Target, a Staphylococcus transcription regulator (possibly one domain of it): MCKAEINGIMNEYNVYQSKVIVAESYLIDHNKVEIGKIYKLNDGSEQFFKVERLKGVFAWGFRINSAEPEEGLPLALLKI

Starting nanobody (VHH): EVQLVESGGGLVQAGGSLRLSCVASGIDKGLILLAWYRQPPGNERDWVATIDDDEKFYADSVKGRFTVSRDNAKNTLYLQMNSLEPEDTATYYCWDRTRRIWGQGTLVTVSS

Predicted structure:
Amino acid sequence: MCKAEINGIMNEYNVYQSKVIVAESYLIDHNKVEIGKIYKLNDGSEQFFKVERLKGVFAWGFRINSAEPEEGLPLALLKI
Amino acid sequence: EVQLVESGGGLVQAGGSLRLSCVASGIDKGLILLAWYRQPPGNERDWVATIDDDEKFYADSVKGRFTVSRDNAKNTLYLQMNSLEPEDTATYYCWDRTRRIWGQGTLVTVSS
């Protein structure tokens, strides 16, 4: 996954908020995030995100109410 | 190659019901991540419902009136639409997220 994709996926957040959320994701116990599970997002969007895989402090998957491609979201965005 | 074909659309009076089907052909594996979208005349395509395994998710505008379901043995996705309103008038599309393919659509017209 390239730098441009990460920035494009997170274009719903300003740069500062994105960095805070990524930093917060390092505090998440990765064992509490289940592959294949659908989580509500903690970003005010009222969307749901299906986790397909974990990569560092990012969950890779897709929003189930959008036809957009797979994206990476910081773990702190998932309501665990 | 996988193709999705919607059917069951038509003209119905407000308060009525319709059942849409989306049949997948050319599938060598089951349907997993399926959704219904709709495009009202002159508008953008809107999400209606998603089914993932046994979990079902609905847009607020259709919750309680529409039910998504599937039959994996028949490679078919269903949308049961009850208590139809004129605002439900749209072309309804089936979406397979895994394969990123759309059906060609089926028109639903709800008259008052």
């Amino acid at each position: 996954m390239c730098k441009a994709e990460i920035n494009g996926i997170m274009n719903e957040y300003n740069v500062y908020q994105s960095k805070v959320i990524v930093a917060e994701s390092y505090l998440i116990d990765h064992n509490k995030v289940e592959i294949g599970k659908i989580y509500k997002l903690n970003d005010g969007s009222e969307q749901f995100f299906k986790v397909e895989r974990l990569k560092g402090v990012f969950a890779w998957g897709f929003r189930i109410n959008s036809a957009e491609p797979e994206e990476g979201l910081p773990l702190a965005l998932l309501k665990i | 190659e996988v193709q999705l074909v919607e059917s069951g659309g038509g003209l119905v009076q407000a308060g009525g019901s319709l059942r849409l089907s989306c049949v997948a052909s050319g599938i060598d594996k089951g349907l997993i991540l399926l959704a219904w979208y709709r495009q009202p005349p002159g508008n953008e395509r809107d999400w209606v419902a998603t089914i993932d395994d046994d979990e079902k998710f609905y847009a607020d505008s259709v919750k309680g009136r529409f039910t998504v379901s599937r039959d994996n043995a028949k490679n078919t996705l269903y949308l049961q639409m009850n208590s139809l309103e004129p605002e439900d008038t749209a072309t309804y599309y089936c979406w397979d997220r895994t394969r990123r393919i759309w059906g060609q659509g089926t028109l639903v017209t709800v008259s008052s």

The site comprised target strand residues I38, F48, K50, F62 and R63 and the loop from I64 to E70. The nanobody's CDR2 met the strands and I64, while its CDR3 and framework lined the loop. Numbering is sequential along each chain, not by an antibody scheme. All structures and binding effects were computed, not measured, and may be mistaken. The best design so far, initially the starting nanobody, served as the reference.

## Variant 1: I32G

Binder I32, in CDR1, had no steady contact with the target. With I32G, predicted affinity rose, and this variant became the reference. G32 made no contact either, so any benefit was probably indirect, perhaps through a more flexible loop.

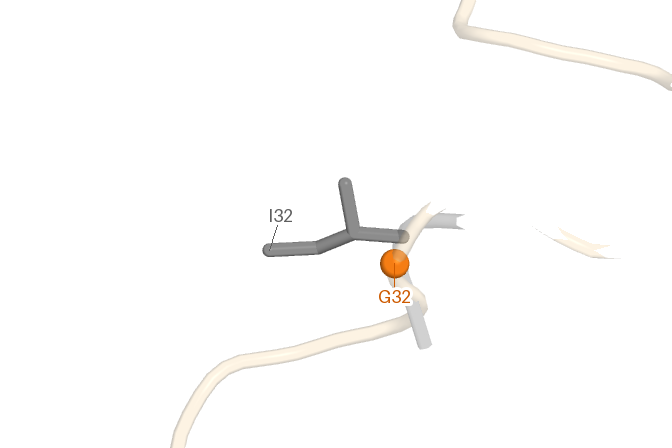
I32G, with no target residue close enough to draw; close-ups show old side chains in gray, new ones in orange and target residues in blue. Here and below, any dashes link polar atoms that lie close in one sampled model; the text counts only contacts that most of the models share.

## Variant 2: D53G

D53, in the binder's CDR2, also lacked a lasting target contact. D53G left predicted affinity about level and was not kept. The glycine likewise stayed clear of the target.

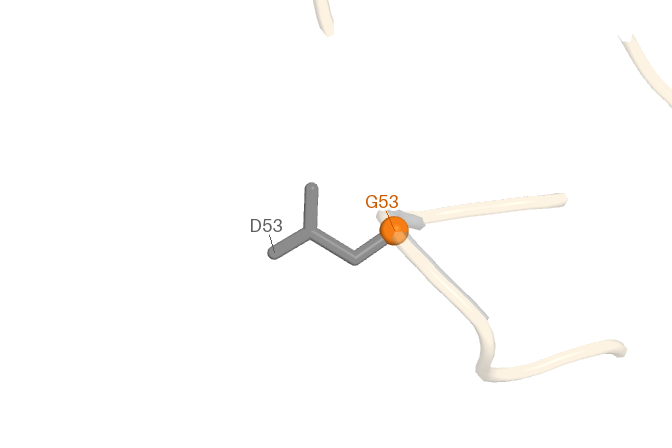
D53G, with no target residue near enough to show.

## Variant 3: T50Q+R97S

Binder T50 (CDR2) lay against target I64 and hydrogen-bonded to its backbone. Binder R97 (CDR3) touched target F62 and bonded to the backbone of A67 and E68. Predicted affinity fell sharply with T50Q+R97S, and the reference stood. The model could not place this variant reliably. Disturbing two backbone anchors may have been responsible, but their shares could not be separated.

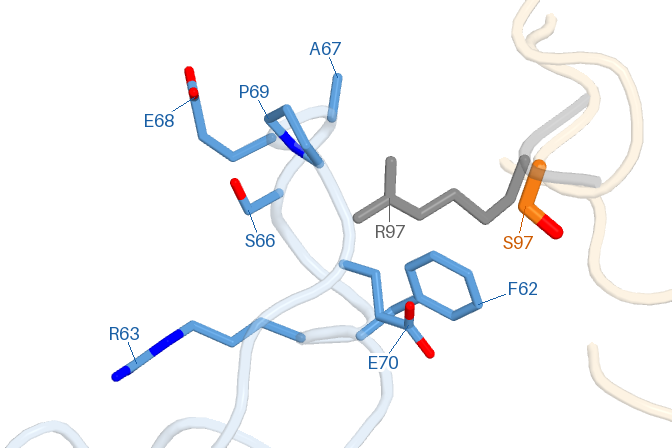
R97S laid onto the earlier design's pose, near target F62, A67 and E68.

## Variant 4: R97Y

R97Y alone replaced the arginine linking target F62 to the loop backbone. It was inferior by the score and was dropped. Y97 touched target F62 and I64 and bonded to the I64 backbone, while binder L33, W47 and R100 gained contacts. The bulky ring may have shifted the fit in a way these gains could not offset.

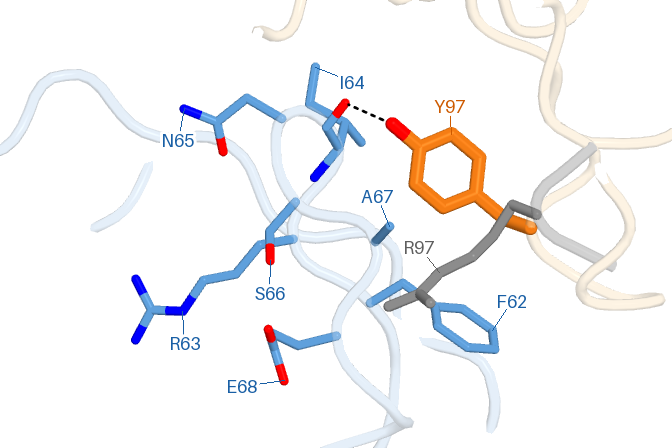
R97Y among target F62, I64, A67 and E68.

## Variant 5: K29D+K56T

Neither binder K29 (CDR1) nor K56 (CDR2) steadily touched the target. K29D+K56T was about as likely to bind, by the model, and was set aside. Both positions remained out of contact, although binder R97 gained a bond to the target S66 backbone.

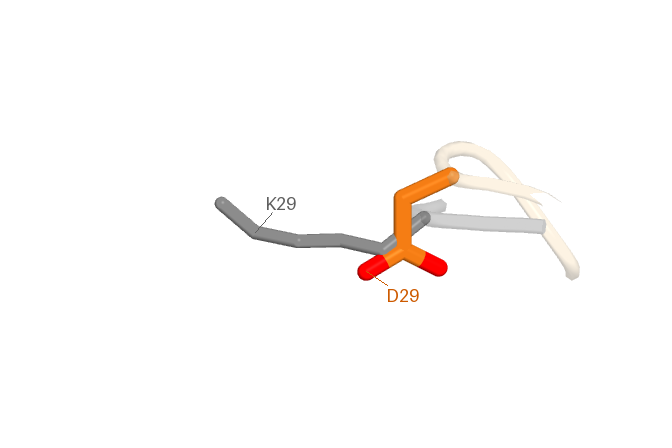
K29D, with no target residue within drawing range.

## Variant 6: F57L+R97N

Binder F57 (CDR2) rested on a hydrophobic patch of target I38, F48 and I64, while binder R97 held F62 and the loop. Predicted affinity decreased with F57L+R97N, which was not retained. L57 still reached the whole patch, but N97 only grazed F62 and lacked the backbone bonds. Binder L33, Y37 and E55 gained contacts. Either substitution could have caused the decline.

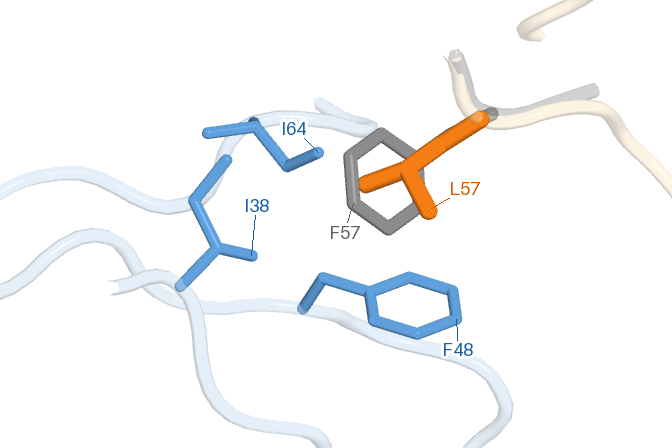
F57L beside target I38, F48 and I64.

## Variant 7: T98K+R100F

In the reference, binder T98 and R100, both in CDR3, had no steady target contact. T98K+R100F was superior by the score and became the new reference. F100 settled against target E68 and P69, whereas K98 stayed free. Binder R97 traded its backbone bond with target A67 for one with S66. Aromatic rings pair well with proline, making F100 a plausible contributor, but neither substitution was tested alone.

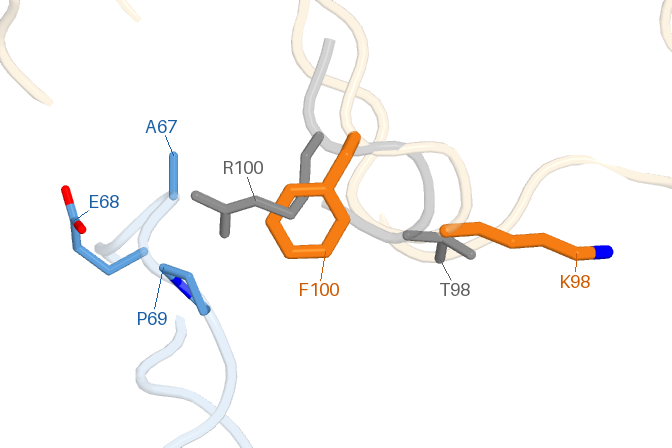
R100F and T98K, with target A67, E68 and P69.

## Variant 8: F57I

F57I put a branched aliphatic side chain where the ring had covered target I38, F48 and I64. The variant was far less likely to bind, by the model, and was discarded. I57 missed I64, and binder T50 lost its bond to that residue's backbone, though binder E55 now touched I38. The ring may have helped seat I64 against T50.

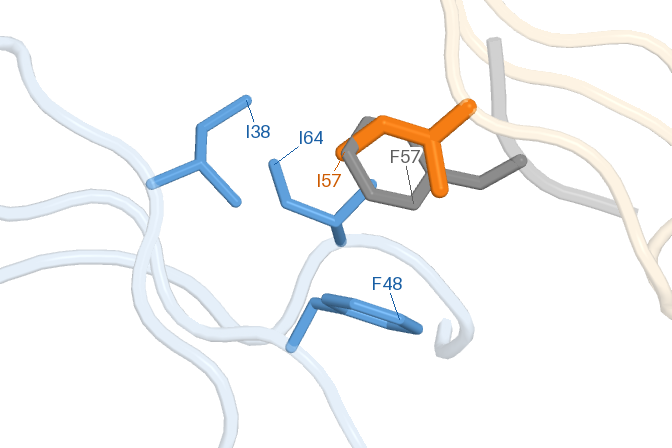
F57I facing target I38, F48 and I64.

## Variant 9: R97V

Binder R97 now touched target F62 and A67 and bonded to the backbone of S66 and E68. With R97V, predicted affinity hardly moved, so the arginine stayed. V97 kept only the F62 contact, and binder L33 switched from F62 to I64. Binder K98 formed a salt bridge with target E52 but also approached the like-charged K50. The arginine's bonds appeared dispensable here, perhaps because neighbours compensated.

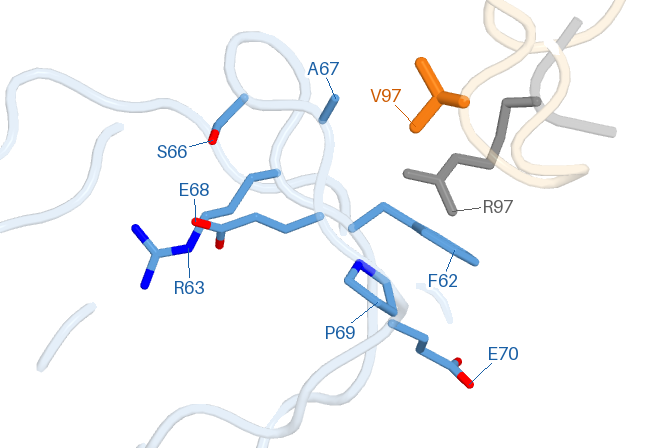
R97V near target F62, S66, A67 and E68.

## Variant 10: F57M

F57M exchanged the ring on the target's hydrophobic patch for a flexible chain. Predicted affinity fell steeply, and the reference was unchanged. M57 reached target I38 and I64 but not F48, and binder T50 again lost its backbone bond. Hydrophobicity alone seemed insufficient.

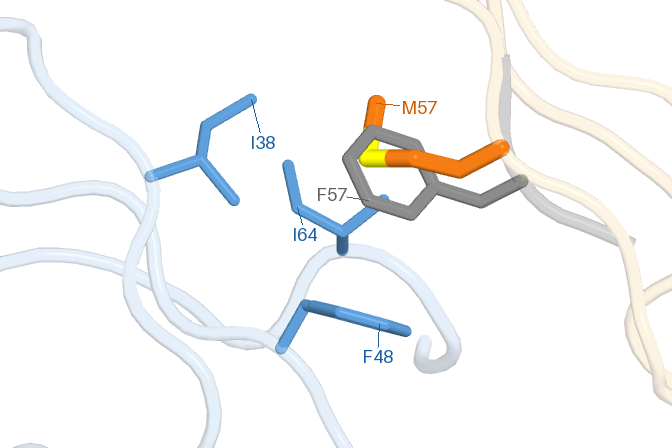
F57M alongside target I38, F48 and I64.

## Variant 11: F57V

F57V shortened the side chain that spanned target I38, F48 and I64. By the score it was far inferior, and it was dropped. V57 touched only F48, and binder Y37 and T50 lost their bonds to the target loop backbone. Binder W47 and E55 found new contacts, while binder D60 neared the like-charged target E46. Valine was probably too small to maintain the pose.

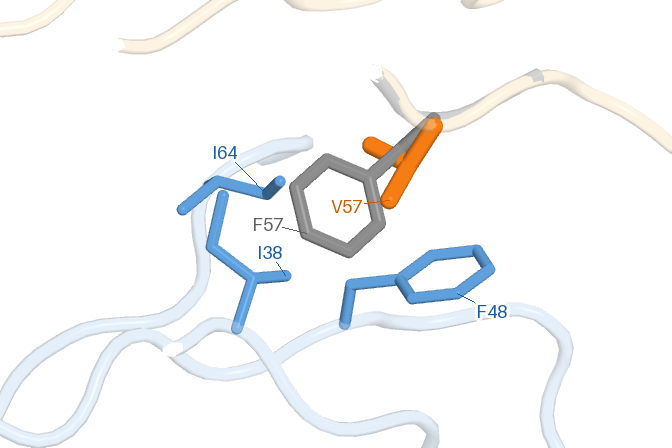
F57V with the old binder laid onto the new pose, showing target I38, F48 and I64.

## Variant 12: L33I+F57V

Binder L33 (CDR1) leaned on target F62, and binder F57 covered the hydrophobic patch. L33I+F57V brought a large decrease in predicted affinity and was not kept. No dependable binding arrangement emerged. F57V had been very costly alone, so the effect of L33I remained unclear.

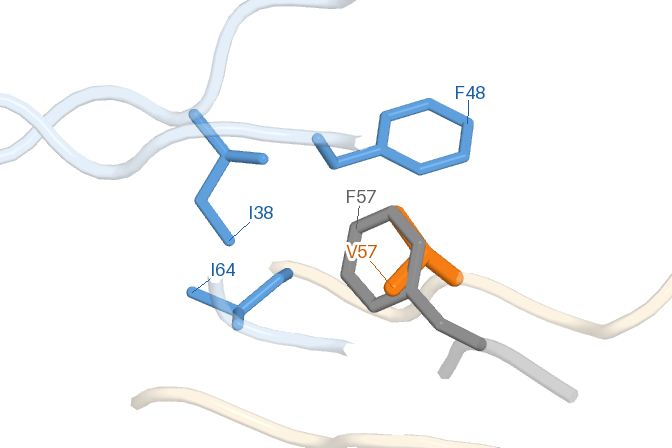
F57V with target I38, F48 and I64.

## Variant 13: T50P+F57W

Binder T50 and F57 both touched target I64, with T50 also bonding to its backbone. By the model, T50P+F57W was much less likely to bind, and the reference held. W57 reached all three patch residues, and P50 touched I64 without the hydrogen bond. Binder L33 gained contact with I64, while binder D52 no longer nestled against target K50. Proline's lack of a hydrogen-bond donor, tryptophan's bulk, or both may have mattered.

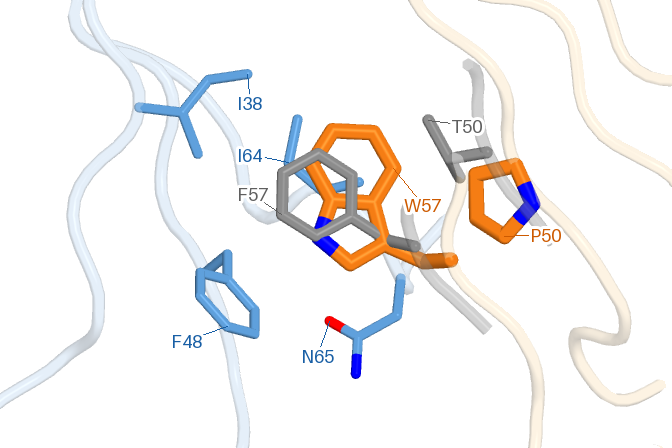
F57W and T50P among target I38, F48, I64 and N65.

## Variant 14: F57Y

F57Y added a hydroxyl to the ring lying on target I38, F48 and I64. Predicted affinity decreased, so phenylalanine remained. Y57 kept all three contacts, leaving the decline unexplained, though a polar group might be awkward on this nonpolar surface.

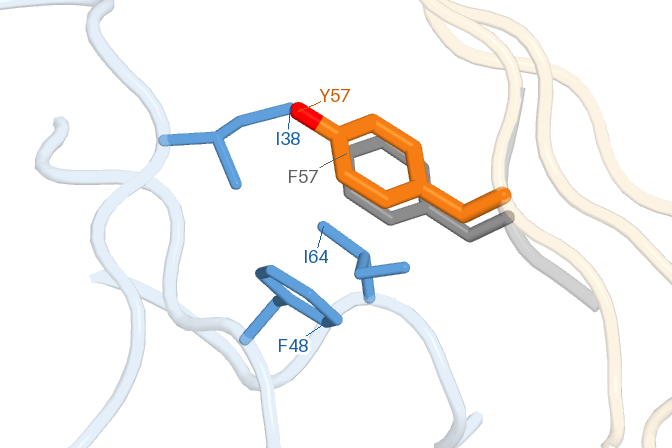
F57Y against target I38, F48 and I64.

## Variant 15: L33T

L33T placed a smaller, more polar residue where binder L33 met target F62. Predicted affinity increased, and the substitution was carried into the reference. T33 still touched F62, so the contacts did not explain the gain. A compact side chain may have fitted more easily.

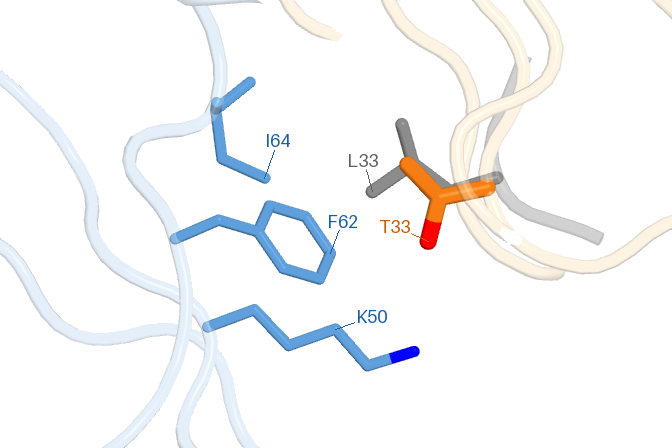
L33T near target K50, F62 and I64.

## Variant 16: T33K

T33K replaced the threonine on target F62 with a long, positive side chain. It proved far inferior by the score and was discarded. The model found no convincing placement. Lysine may have been crowded there, or repelled by nearby target K50.

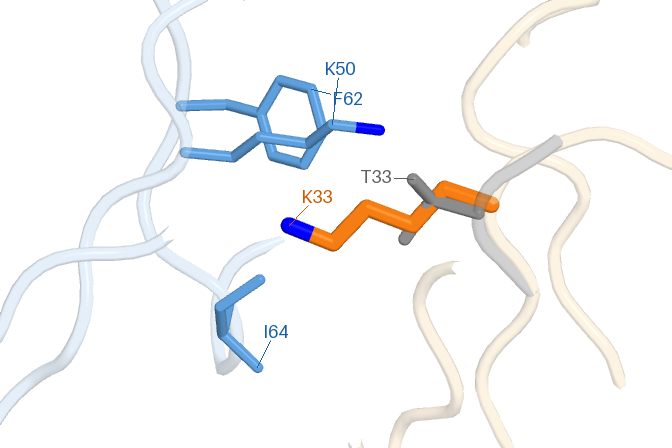
T33K laid onto the earlier design's pose, beside target K50, F62 and I64.

## Variant 17: F57P

F57P substituted proline for the ring covering target I38, F48 and I64. Predicted affinity fell heavily, and the reference stayed. The pose was too uncertain to read contacts from. Proline probably could not span the patch and may have distorted the binder's backbone.

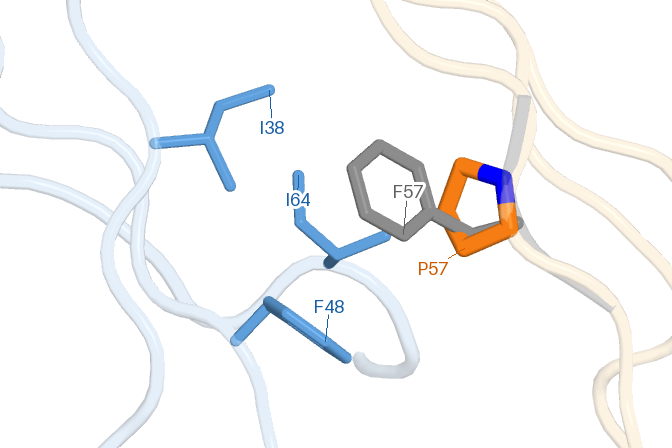
F57P laid onto the earlier design's pose, with target I38, F48 and I64.

## The resulting design

The best design was variant 15, carrying I32G+L33T+T98K+R100F. Its predicted affinity was far above that of the starting nanobody, and its modelled interface was moderately confident.

Final sequence: EVQLVESGGGLVQAGGSLRLSCVASGIDKGLGTLAWYRQPPGNERDWVATIDDDEKFYADSVKGRFTVSRDNAKNTLYLQMNSLEPEDTATYYCWDRKRFIWGQGTLVTVSS

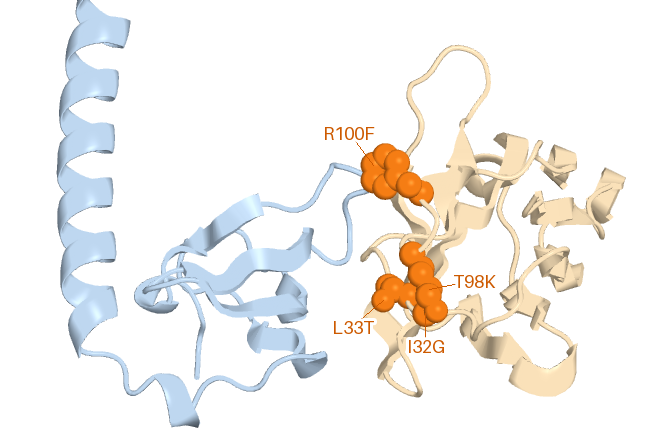
The final complex, with the target pale blue, the binder pale orange and side chains differing from the start as orange spheres.

## What the target wants

The predictions favored phenylalanine at binder position 57, spanning target I38, F48 and I64. Tyrosine was costly, and isoleucine, methionine, valine and proline much more so. Binder T50 bonded to the target I64 backbone and was replaced only in pairs, both of which fared very poorly.

Beside target F62, the predictions favored compact threonine at binder position 33 over leucine, and strongly disfavored lysine. Position 97 accepted arginine or valine, while tyrosine was inferior. Glycine was preferred at 32 despite making no contact, and F100, against target E68 and P69, was favored together with K98.

Binder D52 formed a salt bridge with target K50, and Y37, W47, W95 and W102 lined the target loop, but none was varied. Overall, the predictions favored keeping the F57 ring and the bond from T50, while avoiding a long, positive side chain at 33.